The site on this target, a winged helix-turn-helix domain-containing protein from Rhodocyclales, posed a problem of mixed chemistry. Aromatic and aliphatic side chains lay among arginines, serines and a glutamate, so a binder had to cover greasy surface while accommodating polar groups nearby. Every structure and outcome below was computed rather than measured, and is at best a reasonable guess.

Target: MSAQVTFEARQAPADSAYPRCSSVKGRVLAALLRGESITHLDCWRRFSSSRLSHHIYMLRAVGWPIDCTEEPVPTSDGRTAIIGRYSLPQSAIGEAGEGGQRYAGLLL

Starting design, a 74-residue minibinder: EYLLYAIFYALDKGTREAAEEAYRVARERGDEEAARIMRERIRAGMGFKDERALERFYDSLDELIRRLMRERAQ

Modelled complex:
Amino acid sequence: MSAQVTFEARQAPADSAYPRCSSVKGRVLAALLRGESITHLDCWRRFSSSRLSHHIYMLRAVGWPIDCTEEPVPTSDGRTAIIGRYSLPQSAIGEAGEGGQRYAGLLL
Amino acid sequence: EYLLYAIFYALDKGTREAAEEAYRVARERGDEEAARIMRERIRAGMGFKDERALERFYDSLDELIRRLMRERAQ
């Protein structure tokens, strides 16, 4: 029986859930932490990336409880499309605390 | 324009139904490249087998989205 002091349970756990802030995935997270919502079109326009759903998947995998709401959008041919709009709930933004706010660029 | 949004929705939902809708719309427009890409997405419904296949899919998708965005701006 190896009785082991596993202090590492605190320092050895997963590294930061925050990507590099210069990466697209990081920029998406920063926007969400600022309380912004984002669609695929937003991601393409702001970050030149078609991979928003992949970025969201990766962020969810590290624990971010990102919501997606479906939004109807009329198109020029008279049909109604449905798009996904991603956001972080305010509780998750609050739980990220000052670290999250600094990452998002909201705190000095 | 509807095709662009249908593709985005298929990516968001990840369901066969959403990808099939995008495929149908691509066929309706005669957009063979979009149809091929959506068919590839449908066939990968349980996930791509390896990282290379996934990267090839996203590379093709990036090119398609770039083209569709350009067409939308006209």

Each mutant was compared with its parent, the best design up to that point. Mutations always refer to the binder.

## Mutant 1: L61I

The L61I mutant was predicted to keep the parent's binding strength. Leucine and isoleucine alike only grazed the target's Ser50 from helix 4, so the shift in branching probably mattered little. Leu61 stayed.

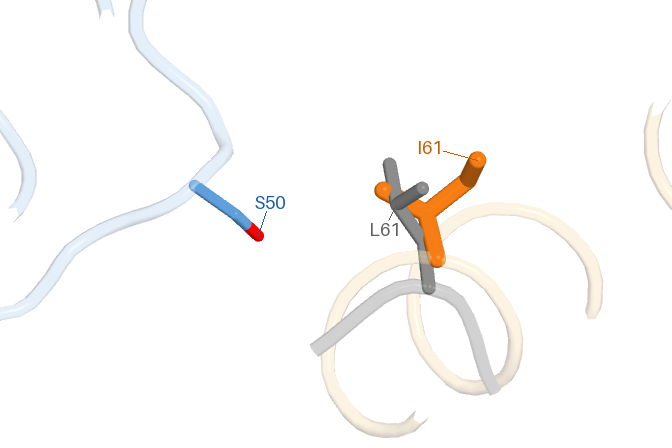
L61I beside the target's Ser50, with the old side chain gray, the new one orange and target residues blue. Only one of the repeated predictions is pictured each time, with dashes for its possible hydrogen bonds; the text counts only contacts that most of the models share.

## Mutant 2: L11K, V25A, Y58N, L61H

Together, L11K, V25A, Y58N and L61H produced far looser predicted binding, with no reliable pose. In the parent, Leu11 had rested on the target's His40 and Tyr58 on its Arg51 and His54, while Val25 and Leu61 were peripheral. Losing nonpolar surface may have hurt, but no single mutation could be blamed.

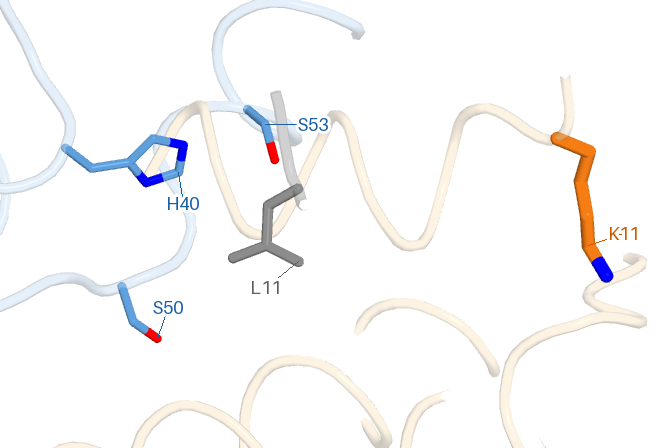
L11K, overlaid on the parent's pose, with the target's His40, Ser50 and Ser53.

## Mutant 3: Y2E, Y9I, K13N, E28D

One would expect the Y2E, Y9I, K13N, E28D mutant to bind far more weakly than the parent. Its placement was uncertain. The mutations removed Tyr2, which had lain across the target's Thr75, Arg79, Thr80 and Ala81, along with Tyr9 and Lys13, both partners of the target's Glu70. They also shortened the acid that had paired with Arg79.

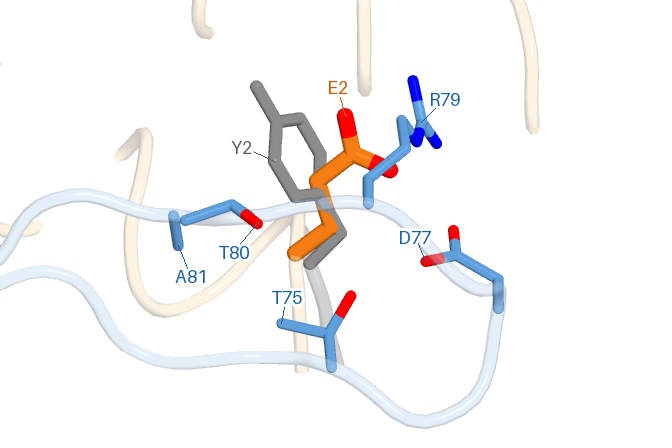
Y2E, overlaid on the parent's pose, with the target's Thr75, Asp77, Arg79, Thr80 and Ala81.

## Mutant 4: M69R

Following M69R, the binder was predicted to bind more weakly, and its pose became doubtful. Met69 in helix 4 had nestled against the target's Leu41 and Trp44. A flexible, uncharged side chain presumably suited that hydrophobic patch better than a charge that prefers water.

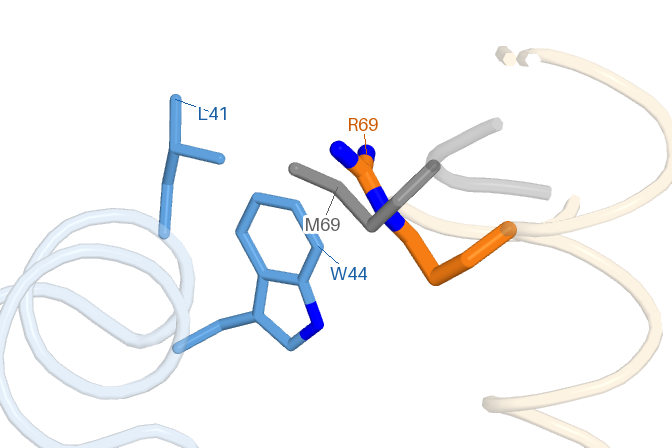
M69R near the target's Leu41 and Trp44.

## Mutant 5: D62V

The modelled interaction lost much of its strength with D62V, and no dependable pose emerged. Asp62 in helix 4 had hydrogen-bonded to the target's Ser50 and formed a salt bridge with Arg51. Valine can do neither, which probably explained the loss.

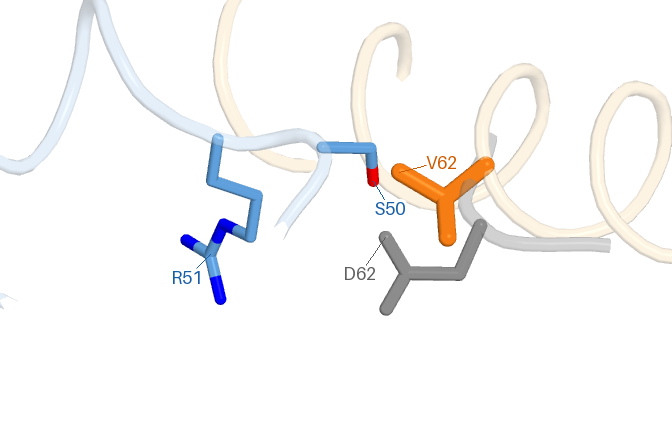
D62V near the target's Ser50 and Arg51.

## Mutant 6: R66I

R66I produced predicted binding about equivalent to the parent's. Isoleucine leaned on the target's Trp44 as arginine had, suggesting that this helix 4 contact did not need a charge. Elsewhere, the binder's Glu55 lost its salt bridge to the target's Arg51. The parent was kept.

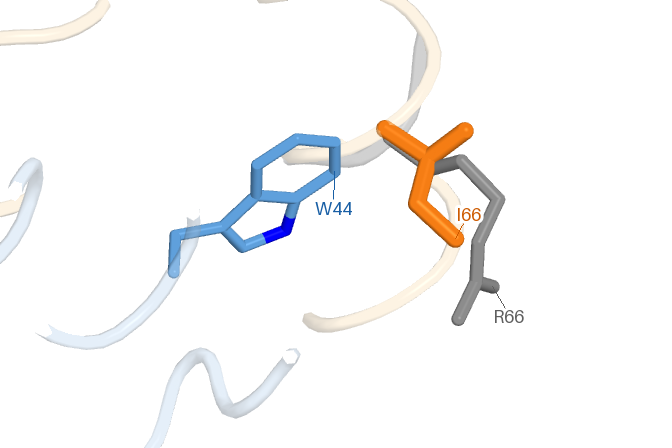
R66I beside the target's Trp44.

## Mutant 7: E1D, F8R, Y9H, D59P

One would expect E1D, F8R, Y9H and D59P together to weaken binding greatly. No pose could be trusted. Glu1 had hydrogen-bonded to the target's Ser76, Phe8 had covered His40, Tyr9 had met Glu70 and Ile82, and Asp59 had paired with Arg51. Beyond disturbing these contacts, the proline may have distorted helix 4.

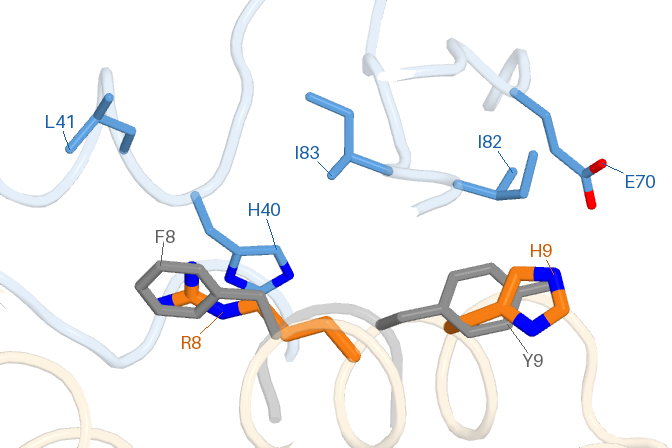
F8R and Y9H with the target's His40, Leu41, Glu70, Ile82 and Ile83.

## Mutant 8: Y2R, Y5V, E55A

Following Y2R, Y5V and E55A, predicted binding was far weaker and the pose unresolved. Tyr2 and Tyr5 of helix 1 had spread over the target's strands, Tyr5 reaching Val73, Thr75, Ala81 and Ile83. Valine offers much less surface, the new arginine risked repulsion from the target's Arg79, and alanine could not pair with Arg51. Any of these may have contributed.

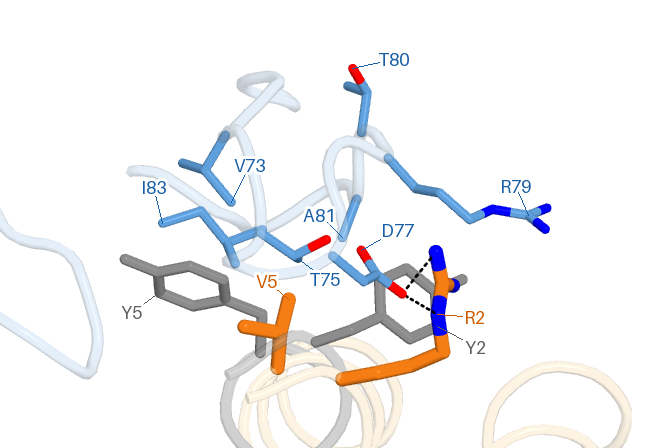
Y5V and Y2R with the target's Val73, Thr75, Arg79, Ala81 and Ile83.

## Mutant 9: V25P, Y58W, D59K, R66Q

The V25P, Y58W, D59K, R66Q mutant lost a great deal of predicted strength and had no settled pose. Near the target's Arg51, a larger ring replaced Tyr58 and a positive charge replaced the salt-bridging Asp59. Glutamine took over a position that had touched Trp44, and proline entered helix 2. Crowding, repulsion and helix strain were all plausible causes.

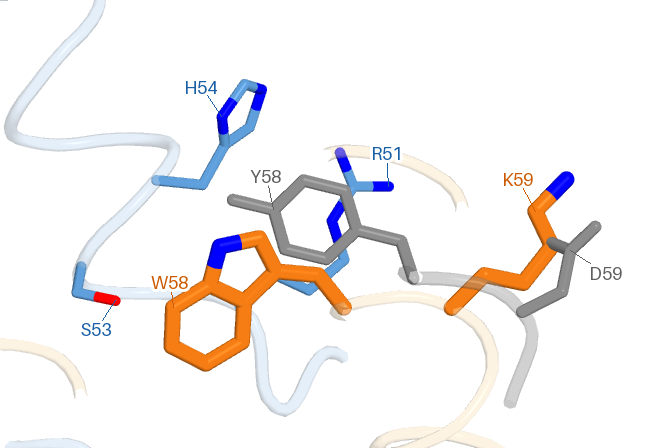
Y58W and D59K with the target's Arg51, Ser53 and His54.

## Mutant 10: D12L

D12L produced far tighter predicted binding and became the new parent. Asp12 in helix 1 had hydrogen-bonded to the target's His40, Tyr86 and Gly84 backbone. Leucine gave up those bonds and simply packed against Gly84 and Tyr86. A sheltered carboxylate must shed its water, and the hydrogen bonds may not have repaid that cost.

Elsewhere, the binder's Asp62 gained a hydrogen bond to the target's Ser50 backbone, while Tyr9 let go of Glu70 and Glu55 lost its bridge to Arg51.

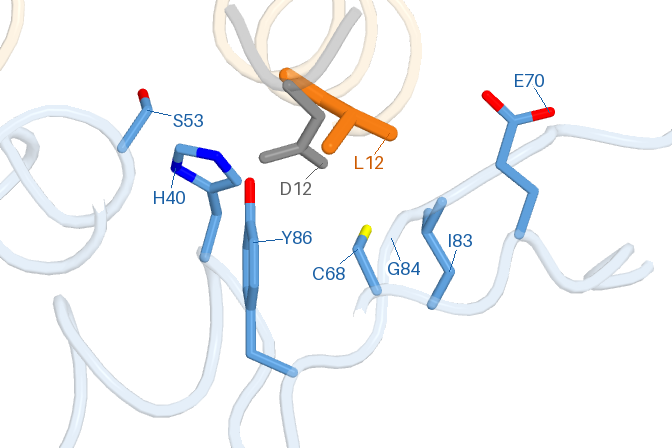
D12L among target residues including His40, Gly84 and Tyr86.

## Mutant 11: E55D

One would expect the E55D mutant to bind far more weakly than its Leu12 parent. It yielded no reliable pose. Glu55 in helix 4 had only brushed the target's Arg51 and the charge was conserved, so the contacts did not explain the drop.

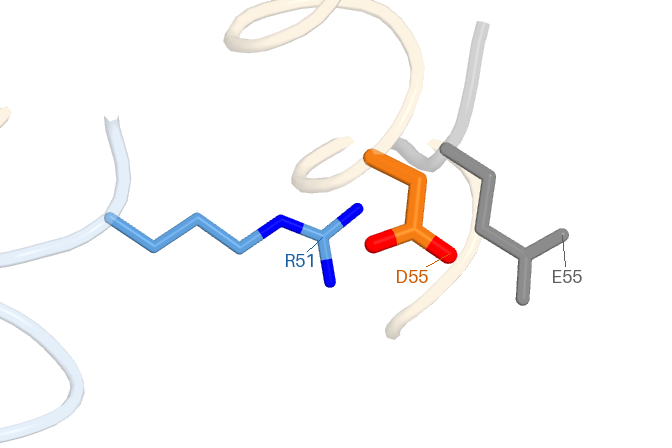
E55D, overlaid on the parent's pose, with the target's Arg51.

## Mutant 12: S60K

Following S60K, the binder was predicted to bind far more weakly, with an uncertain pose. Ser60 in helix 4 had made no lasting contact with the target, leaving the cause unclear.

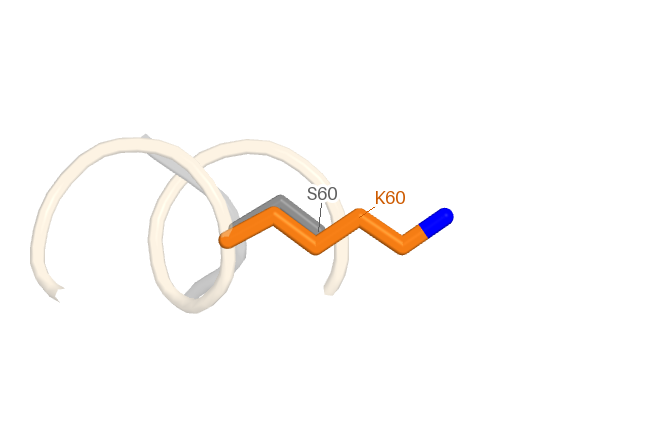
S60K, with no target residue close enough to be drawn.

## Mutant 13: A53E

The modelled interaction lost strength with A53E. Neither residue at this helix 4 position touched the target steadily. The binder's Tyr9 regained its hydrogen bond to the target's Glu70, Leu12 reached His40, and Asp62 met Trp44 but lost its bond to the Ser50 backbone. These mixed shifts offered no clear explanation.

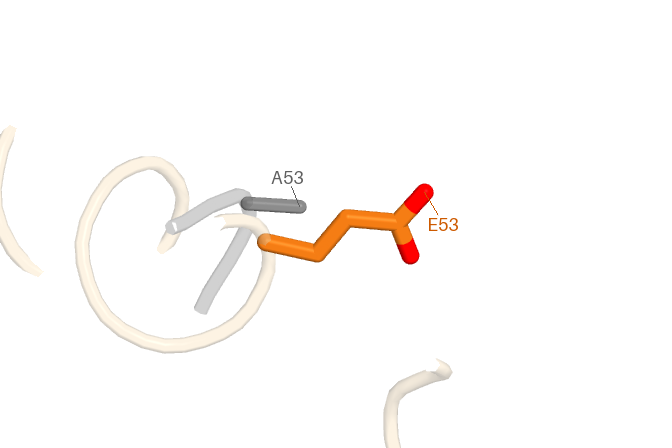
A53E, with no target residue near enough to show.

## Mutant 14: Y9F, R66G, R72D

Y9F, R66G and R72D produced far looser predicted binding and no trustworthy pose. Tyr9 had packed on the target's Ile82, Arg66 had rested on Trp44, and Arg72 had sat near the like-charged Arg45. Glycine removed a packing side chain and may have loosened helix 4, though its effect was not isolated.

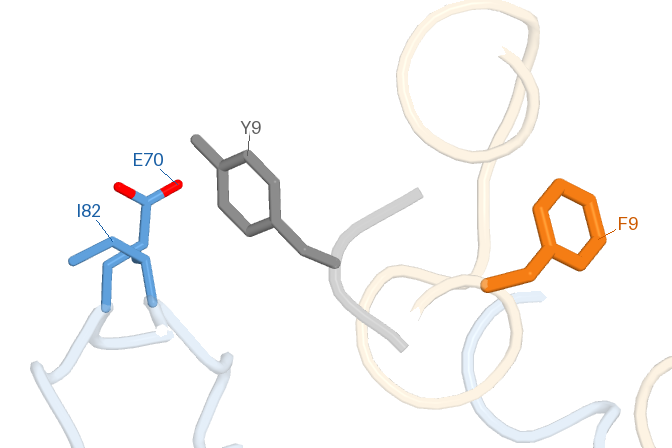
Y9F, overlaid on the parent's pose, with the target's Glu70 and Ile82.

## Mutant 15: R41Y, E55D, R72A

One would expect the R41Y, E55D, R72A mutant to bind more tightly, and it became the parent. Asp55 formed a salt bridge with the target's Arg51, and Ala72 removed a positive charge near Arg45. The binder's position 41, in helix 3, stayed off the interface. Tyr9 re-engaged the target's Glu70, and Leu12 took over from Leu11 against His40.

Better charge matching may have helped. Yet E55D alone had been strongly unfavorable, so its effect apparently depended on context, and the credit belonged to the combination.

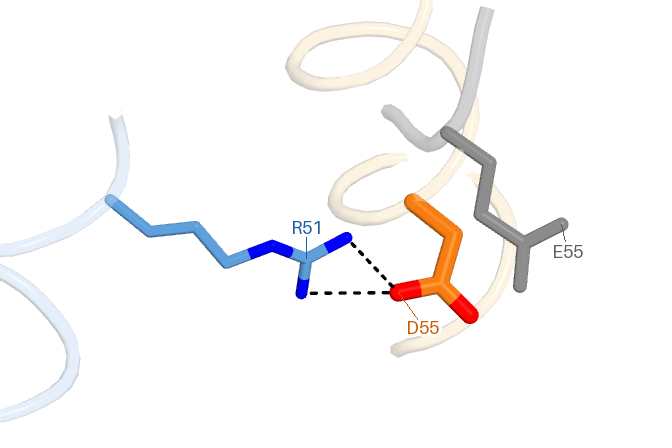
E55D beside the target's Arg51.

## Mutant 16: Y58D

Following Y58D, predicted binding was far weaker. Tyr58 in helix 4 had packed on the target's Ser50 and Arg51. Aspartate still touched Arg51 and formed a salt bridge with it, but the binder's Asp55 lost its own bridge and Asp62 lost its bond to the Ser50 backbone. The new acid seemingly competed for an arginine that already had a partner, while sacrificing the ring's broad surface.

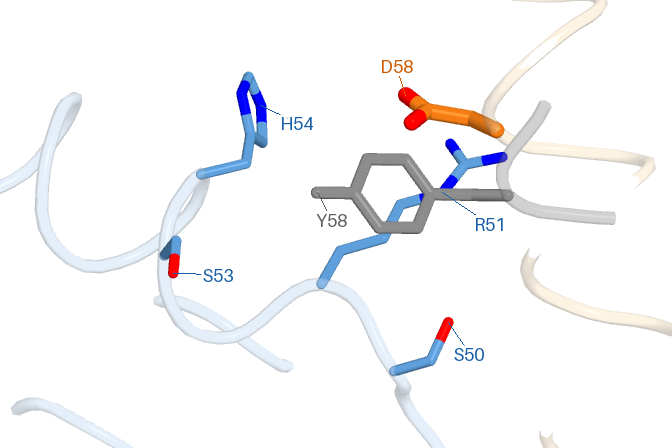
Y58D with the target's Ser50, Arg51, Ser53 and His54.

## Mutant 17: L4I, G47R, A53E, S60K

The L4I, G47R, A53E, S60K mutant gained predicted strength and replaced the parent. None of these positions, in helix 1, a loop and helix 4, contacted the target steadily before or after, and Tyr2 slipped off the target's Thr80. The contacts did not account for the gain, especially since A53E and S60K had each been unfavorable in an earlier parent.

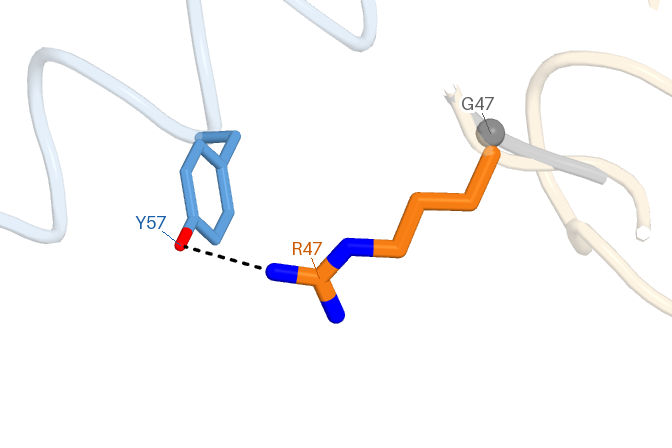
G47R with the target's Tyr57.

## The best design and what the target wanted

Mutant 17 was the best overall, with a confidently modelled interface and far stronger predicted binding than the start. It carried D12L, then R41Y, E55D and R72A, then L4I, G47R, A53E and S60K.

Final design: EYLIYAIFYALLKGTREAAEEAYRVARERGDEEAARIMREYIRAGMRFKDERELDRFYDKLDELIRRLMREAAQ

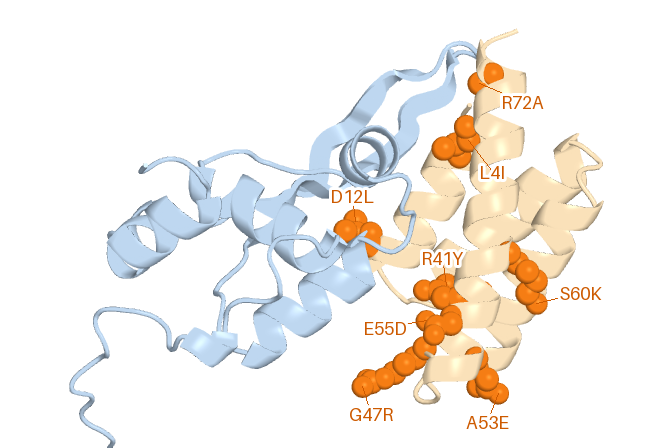
The final complex, with the target pale blue, the binder pale orange and side chains that differ from the start as orange spheres.

Helices 1 and 4 of the binder carried the interface. In helix 1, the predictions most clearly favored hydrophobic leucine over aspartate at position 12, against the target's His40, Gly84 and Tyr86. The favored designs also kept Tyr2, Tyr5 and Tyr9 over the target's strands, Phe8 on His40 and Lys13 paired with Glu70, although none of these was tested alone.

In helix 4, the predictions favored an aromatic ring at 58 against the target's Ser50 and Arg51, a hydrogen-bonding acid at 62 for Ser50, and nonpolar methionine at 69 for Leu41 and Trp44. Positions 61 and 66 tolerated isoleucine, whereas aspartate at 55 and alanine at 72 were favored only within a combination. The predictions argued against charge at 12 or 69, a nonpolar residue at 62, and trading the ring at 58 for another acid beside Arg51.